The target is a 3-hydroxybutyryl-CoA dehydratase from Persicobacter, or possibly one domain of it. Its site consists largely of strand residues, where tyrosines alternate with acidic side chains, together with nearby loop and helix residues. The binder is a 119-residue nanobody (VHH).

Target sequence: MILKVGDRYEYDFSISQEEVNEFAKITGDTNPVHVDPEFAKTSEFGRTVIHGVFGLSIISRVMGTQWPGEGSLYLGQNIEFKGPMYPGDMYRIELEVKRVIGRLHIAVVETNIRHIETDQLVVKGEAKAMNKKTFVS

Starting nanobody: QVQLVESGGGLVQAGGSLRLSCAASGSIAYVNSQGWYRQAPGKQRELVATIIENGTTAYADSVKGRFTISRDNAKNTVYLQMNSLKPEDTAVYYCRHLVNGKYRSDTYWGQGTQVTVSS

Structure prediction before any mutation:
Amino acid sequence: MILKVGDRYEYDFSISQEEVNEFAKITGDTNPVHVDPEFAKTSEFGRTVIHGVFGLSIISRVMGTQWPGEGSLYLGQNIEFKGPMYPGDMYRIELEVKRVIGRLHIAVVETNIRHIETDQLVVKGEAKAMNKKTFVS
Amino acid sequence: QVQLVESGGGLVQAGGSLRLSCAASGSIAYVNSQGWYRQAPGKQRELVATIIENGTTAYADSVKGRFTISRDNAKNTVYLQMNSLKPEDTAVYYCRHLVNGKYRSDTYWGQGTQVTVSS
Repeated sequence: MILKVGDRYEYDFSISQEEVNEFAKITGDTNPVHVDPEFAKTSEFGRTVIHGVFGLSIISRVMGTQWPGEGSLYLGQNIEFKGPMYPGDMYRIELEVKRVIGRLHIAVVETNIRHIETDQLVVKGEAKAMNKKTFVS
Repeated sequence: QVQLVESGGGLVQAGGSLRLSCAASGSIAYVNSQGWYRQAPGKQRELVATIIENGTTAYADSVKGRFTISRDNAKNTVYLQMNSLKPEDTAVYYCRHLVNGKYRSDTYWGQGTQVTVSS
């Protein structure tokens, strides 16, 4: 399948507090704002927050396993964290092909995350990816 | 193609209950999320409730504690139990499915079912 400028993909997800704790354990990012509810209660957020890069890892999984999927090489990522993400809340990844350099099989893909209920943009970003099968024109 | 058919709408008095159903026809593989939206005359369509593949749910603040989304995967059917209905719940209710195939994501909408809550 060939992807073109303007093609879009959506993916809805949620991350549990247990998953956040496992991510903290695996990565060593045990900042109490992520894993300690009593500490987070007194923070500017009022509750535990998901590691911003955990959101990026979900984007990476979607792009690598779903769209464009197999054969994708994740070359780079710009990312801005526009707001916190909370365990248990529901979010939508919004991908859009913004540019294709067909001779190089490279695309620039907008990679945003929104809170489903509030429609708040919480992650704004662009990925650069290569896929010899999907980025050809 | 997937077609979504809503049912269970109608006229009900304030404080009453209705149960909406959304049956999917056709083969549904890779359903990522399923949800209910509503639109009152002159207003934008808004989220009511959604459920994702692992069973996690989300609700609009205006319906929390009164509405419950559920599903029966064997029947390809999603439900919205609406309790303690208020006149402001009056709207056309739409079922939405997000289906993530290997090469595309597709959003399917039902035709809508009218819910009218009288005072």

Numbering is sequential along each chain and follows no antibody scheme. All structures and effects on binding are computed, not measured. Each trial alters the working design, the best so far, which is initially the starting nanobody.

## Trial 1: N32M

The binder's Asn32, in CDR1, lies against target Tyr11 and Asp12 and hydrogen-bonds to the Asp12 backbone. Relative to the working design, N32M greatly weakens the predicted association. No reliable pose emerges, possibly because methionine lacks the amide suited to that bond.

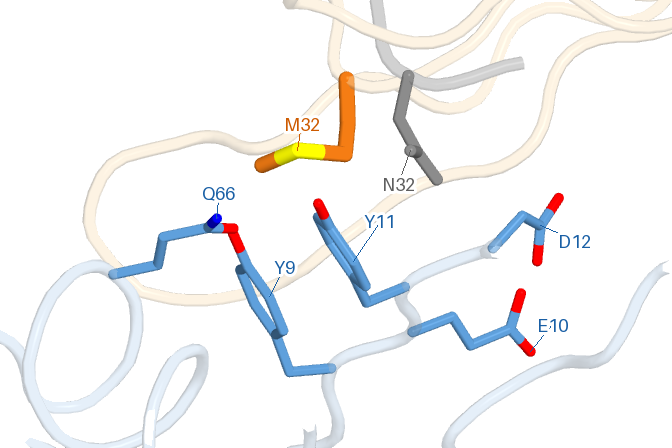
N32M beside target Tyr11 and Asp12, with the old side chain gray, the new one orange and target residues blue. These views use one predicted model apiece and draw its polar contacts as dashes; the text goes by what most predictions agree on, which may be fewer bonds.

## Trial 2: T107V

Thr107 of CDR3 only grazes target Glu10. If T107V is introduced, predicted binding stays about the same, and the change is not kept. Valine is equally peripheral, suggesting that the hydroxyl contributes little.

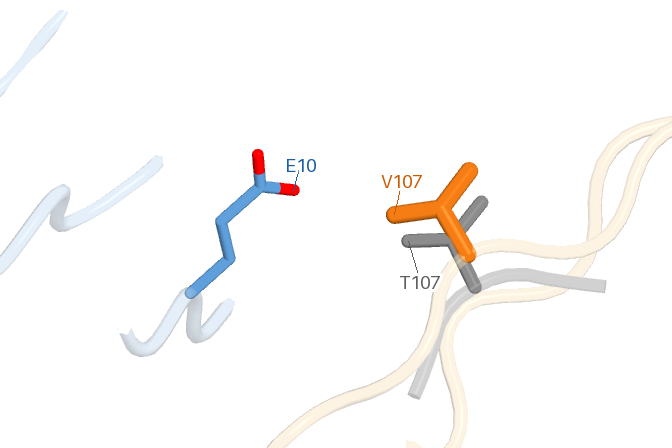
T107V beside target Glu10.

## Trial 3: L98D

Leu98 of CDR3 rests on target Glu10, Tyr11 and Asp12. Under L98D, the modelled interaction is strongly disfavoured. The binder cannot be placed with confidence; a likely cause is the exchange of nonpolar packing for a carboxylate beside two acids.

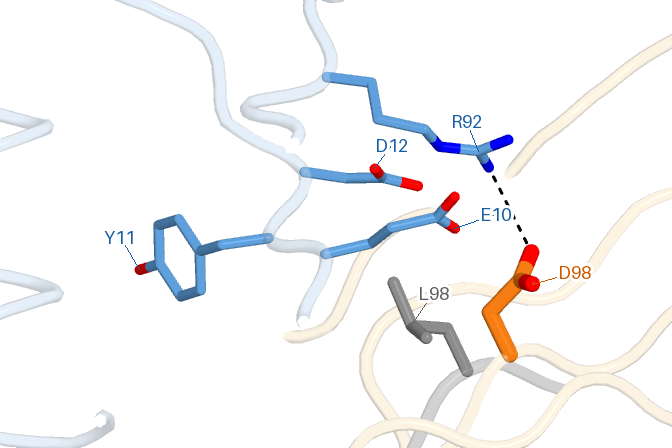
L98D with target Glu10, Tyr11, Asp12 and Arg92.

## Trial 4: L98F

L98F puts an aromatic ring in place of the same leucine over target Glu10 to Asp12. This variant is predicted to be much the weaker binder. Its pose is also uncertain, so hydrophobicity alone seems insufficient, and leucine's size and shape probably matter.

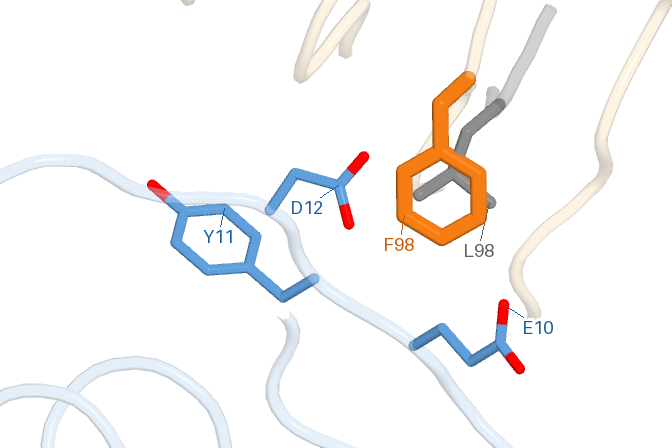
L98F with target Glu10, Tyr11 and Asp12.

## Trial 5: N32I

N32I substitutes a branched hydrocarbon for the CDR1 asparagine bonded to the target's Asp12 backbone. With it in place, the nanobody is expected to bind far worse. No dependable contacts can be read, but isoleucine, like methionine, offers no amide for hydrogen bonding.

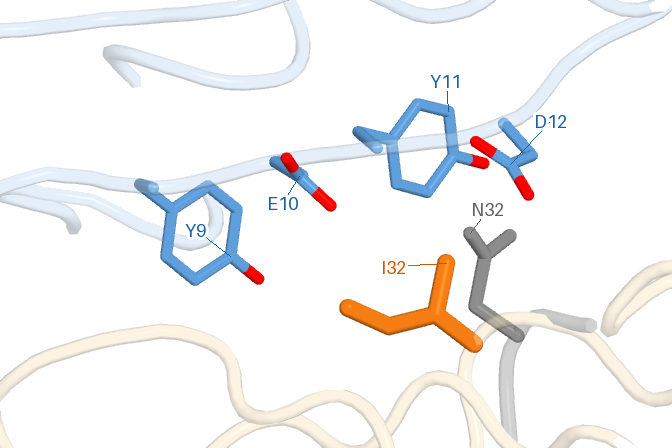
N32I with target Tyr9 to Asp12.

## Trial 6: N32Q

N32Q adds one methylene to that asparagine, which contacts target Tyr11 and Asp12. The predicted effect on binding is an improvement, and the change enters the working design. Gln32 keeps the packing and the backbone bond. Elsewhere, binder Tyr37 gains a hydrogen bond to target Arg92, while binder Gly101 loses one to target Tyr9. The longer amide may preserve the bond while letting the nanobody settle differently.

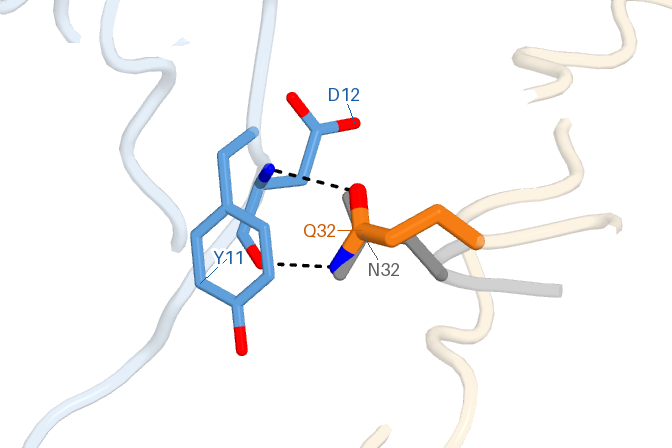
N32Q with target Tyr11 and Asp12.

## Trial 7: Y103L

Tyr103 of CDR3 touches target Met1 and hydrogen-bonds through its own backbone to target Trp67. Y103L leaves the predicted association essentially unaltered and is not kept. Leucine makes both contacts, so the ring appears dispensable.

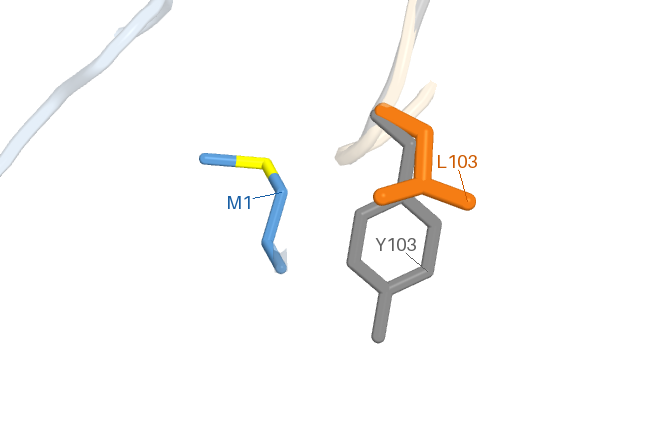
Y103L beside target Met1.

## Trial 8: I52S+E53Y+L98R

In CDR2, Ile52 covers target Asp12, Phe13 and Met90, and Glu53 hydrogen-bonds to target Tyr11; CDR3 Leu98 now rests on target Glu10. If I52S+E53Y+L98R is introduced, predicted binding weakens sharply. No reliable pose remains. Losing two aliphatic side chains is a plausible cause, although no single change can be blamed.

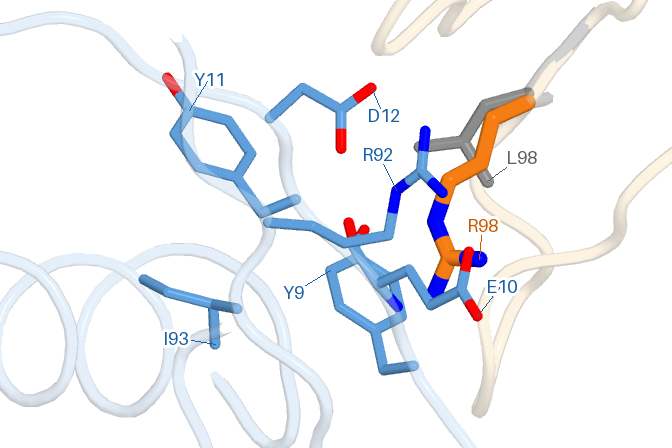
L98R, with the variant laid onto the earlier design's pose, near target Glu10, Asp12 and Arg92.

## Trial 9: T56R

Thr56 of CDR2 scarcely reaches target Ser14 and Met90. Under T56R, the modelled interaction is favoured, and the change is carried forward. Arg56 hydrogen-bonds to the Ser14 backbone and forms a salt bridge with target Glu19, while binder Thr50 gains contact with target Ile116. The long cationic side chain probably helps by reaching partners that threonine cannot.

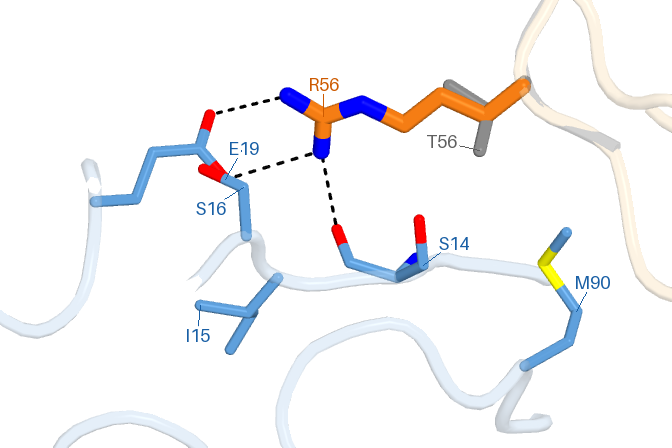
T56R with target Ser14, Glu19 and Met90.

## Trial 10: T50I+K102S+Y103G

Thr50 of CDR2 contacts target Met90 and Ile116. In CDR3, Lys102 brushes target Gln66, and Tyr103 meets target Met1 and Trp67. The T50I+K102S+Y103G variant is predicted to be the stronger binder and becomes the working design.

Ile50 retains only Met90, Ser102 grazes Met1, and Gly103 gives up Met1 but keeps the backbone bond to Trp67. Binder Arg96 adds a salt bridge to target Asp12. A more hydrophobic partner for Met90 or a more flexible CDR3 could be responsible; the trial does not separate them.

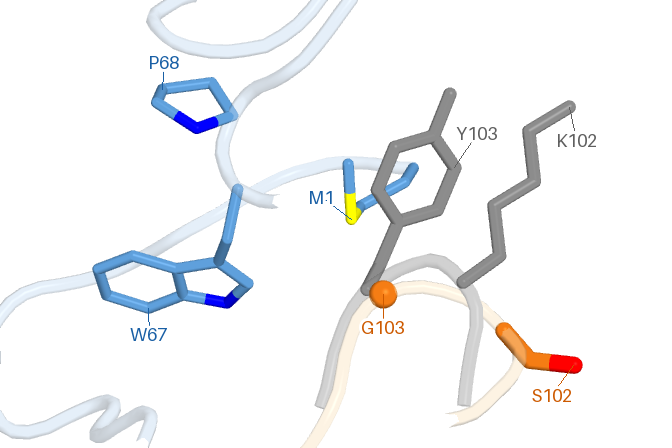
K102S+Y103G with target Met1, Trp67 and Pro68.

## Trial 11: S105L

Ser105 of CDR3 sits against target Tyr9 and hydrogen-bonds to the backbone of target Glu10. With S105L in place, the nanobody is expected to bind far worse. Leucine still touches Tyr9, but the Glu10 bond disappears, as does that between binder Gly103 and target Trp67. A small hydroxyl side chain probably helps seat this loop.

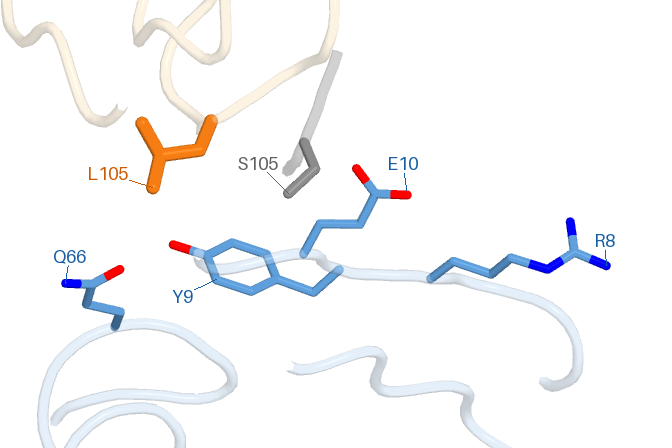
S105L with target Arg8, Tyr9, Glu10 and Gln66.

## Trial 12: Q32N+I52L+R56T

Two changes are reversions, at binder Gln32 (on target Tyr11 and Asp12) and Arg56 (on target Ser14 and Glu19). The third replaces Ile52, over target Asp12, Phe13 and Met90, with its isomer. The combined effect is a reduction in predicted binding.

Asn32 and Leu52 keep their predecessors' contacts, whereas Thr56 leans on Met90 and makes neither polar link. Binder Glu53 loses its bond to Tyr11, and binder Leu98 gains contact with Asp12. Undoing two earlier gains may explain the decline, leaving the effect of I52L unresolved.

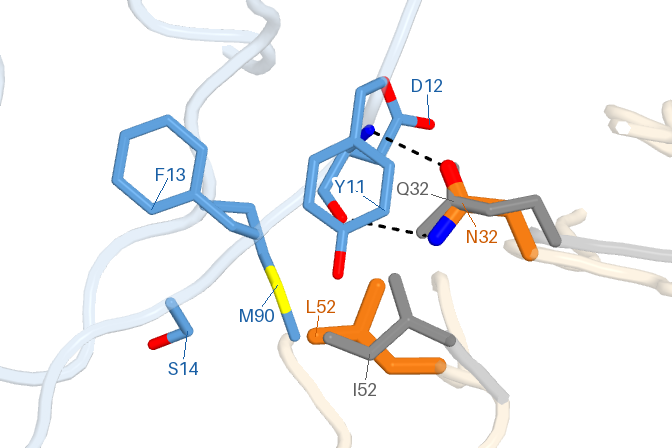
Q32N+I52L with target Tyr11, Asp12, Phe13 and Met90.

## Trial 13: R96K

Arg96 of CDR3 forms salt bridges with target Glu10 and Asp12, close to the like-charged target Arg92. R96K does not appreciably alter the predicted association, and arginine stays. Lys96 loses both bridges and remains near Arg92, so the contacts do not explain the tolerance.

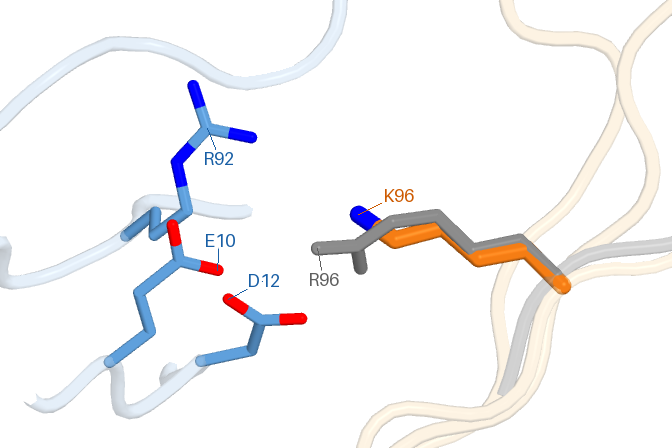
R96K with target Glu10, Asp12 and Arg92.

## Trial 14: I52F+R96Q+N100T

Binder Ile52 covers target Asp12, Phe13 and Met90, and binder Arg96 pairs with target Glu10 and Asp12. Asn100 of CDR3 touches target Tyr9 and bonds to the Glu10 backbone. If I52F+R96Q+N100T is introduced, predicted binding falls steeply.

Phe52 trades Met90 for target Ser14, Gln96 merely skims target Arg92, and Thr100 keeps Tyr9 without the backbone bond. New contacts from binder Leu47 to Met90 and Leu98 to target Tyr11 do not compensate. The lost bond, lost charge and altered packing may each contribute.

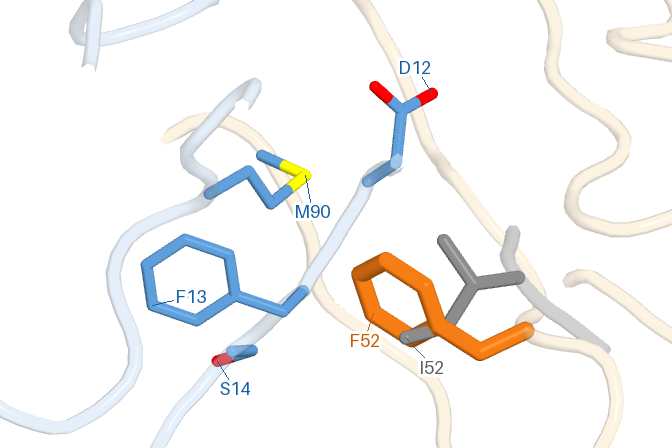
I52F with target Asp12, Phe13, Ser14 and Met90.

## Trial 15: E53V

Glu53 of CDR2 hydrogen-bonds to target Tyr11. Under E53V, the modelled interaction is essentially unaffected, and the change is not kept. Valine makes no persistent target contact, suggesting that this bond is worth little, perhaps because water competes for it.

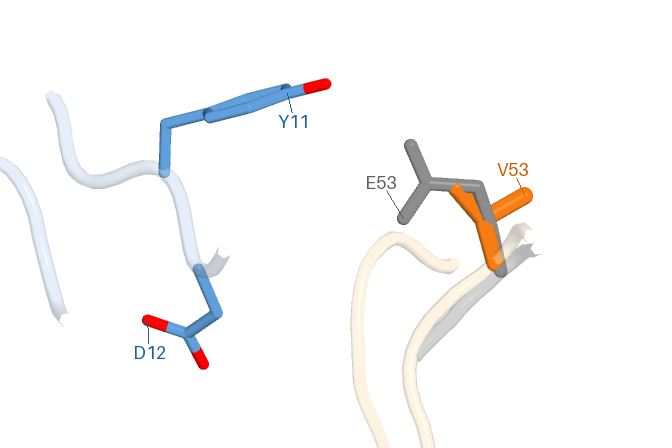
E53V with target Tyr11 and Asp12.

## Trial 16: Q32R

Gln32 of CDR1 contacts target Tyr11 and Asp12 and bonds to the latter's backbone. The Q32R variant is predicted to be a far weaker binder. Arg32 keeps Tyr11 but leaves Asp12 and bonds to target Gln66. Binder Glu53 loses its bond to Tyr11, and binder Arg96 its bridge to Asp12. Since those two losses are tolerated in other trials, the missing backbone bond is the likelier cause.

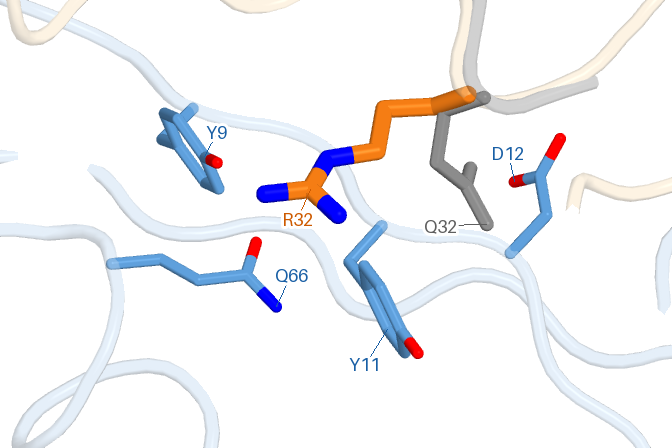
Q32R with target Tyr11, Asp12 and Gln66.

## Trial 17: Y59H

Tyr59 of CDR2 makes only glancing contact with target Glu117. With Y59H in place, the nanobody is expected to bind about as well, and tyrosine stays. His59 remains marginal, which probably explains the indifference, although binder Ala60 gains contact with Glu117.

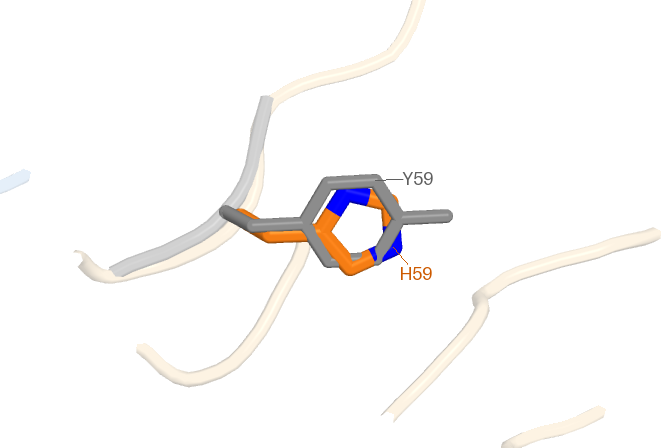
Y59H, with no target residue close enough to be drawn.

## The final design and what the predictions favour

The best design is that of trial 10, carrying N32Q+T50I+T56R+K102S+Y103G. It is predicted to bind far better than the starting nanobody, and its interface is modelled with confidence.

Final sequence: QVQLVESGGGLVQAGGSLRLSCAASGSIAYVQSQGWYRQAPGKQRELVAIIIENGRTAYADSVKGRFTISRDNAKNTVYLQMNSLKPEDTAVYYCRHLVNGSGRSDTYWGQGTQVTVSS

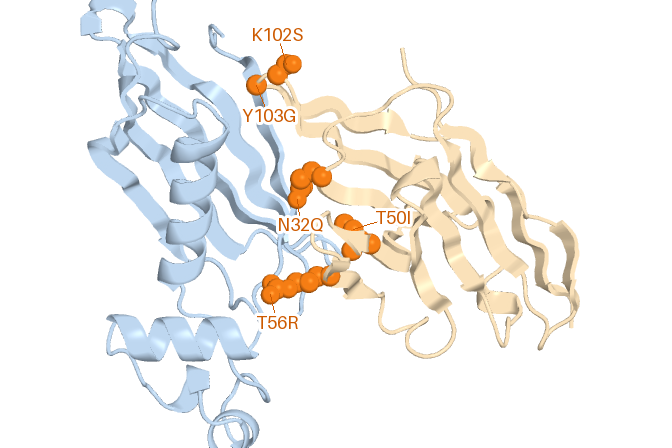
The final complex, with the target pale blue, the binder pale orange and side chains that differ from the start as orange spheres.

The predictions favour neutral polar side chains that hydrogen-bond to the target's strand backbone: binder Gln32 to Asp12, and Asn100 and Ser105 to Glu10. Aliphatic packing accompanies these bonds, with binder Leu98 on target Glu10 and Ile50 and Ile52 on target Met90, although positions 50, 52 and 100 are tested only in combination. Arginine is favoured at binder position 56, where it reaches target Ser14 and Glu19.

Binder positions 53, 59, 103 and 107 tolerate the substitutions tried, and 96 accepts lysine. The predictions argue against hydrophobic residues or arginine at 32, an acid or aromatic ring at 98, and a bulky nonpolar residue at 105.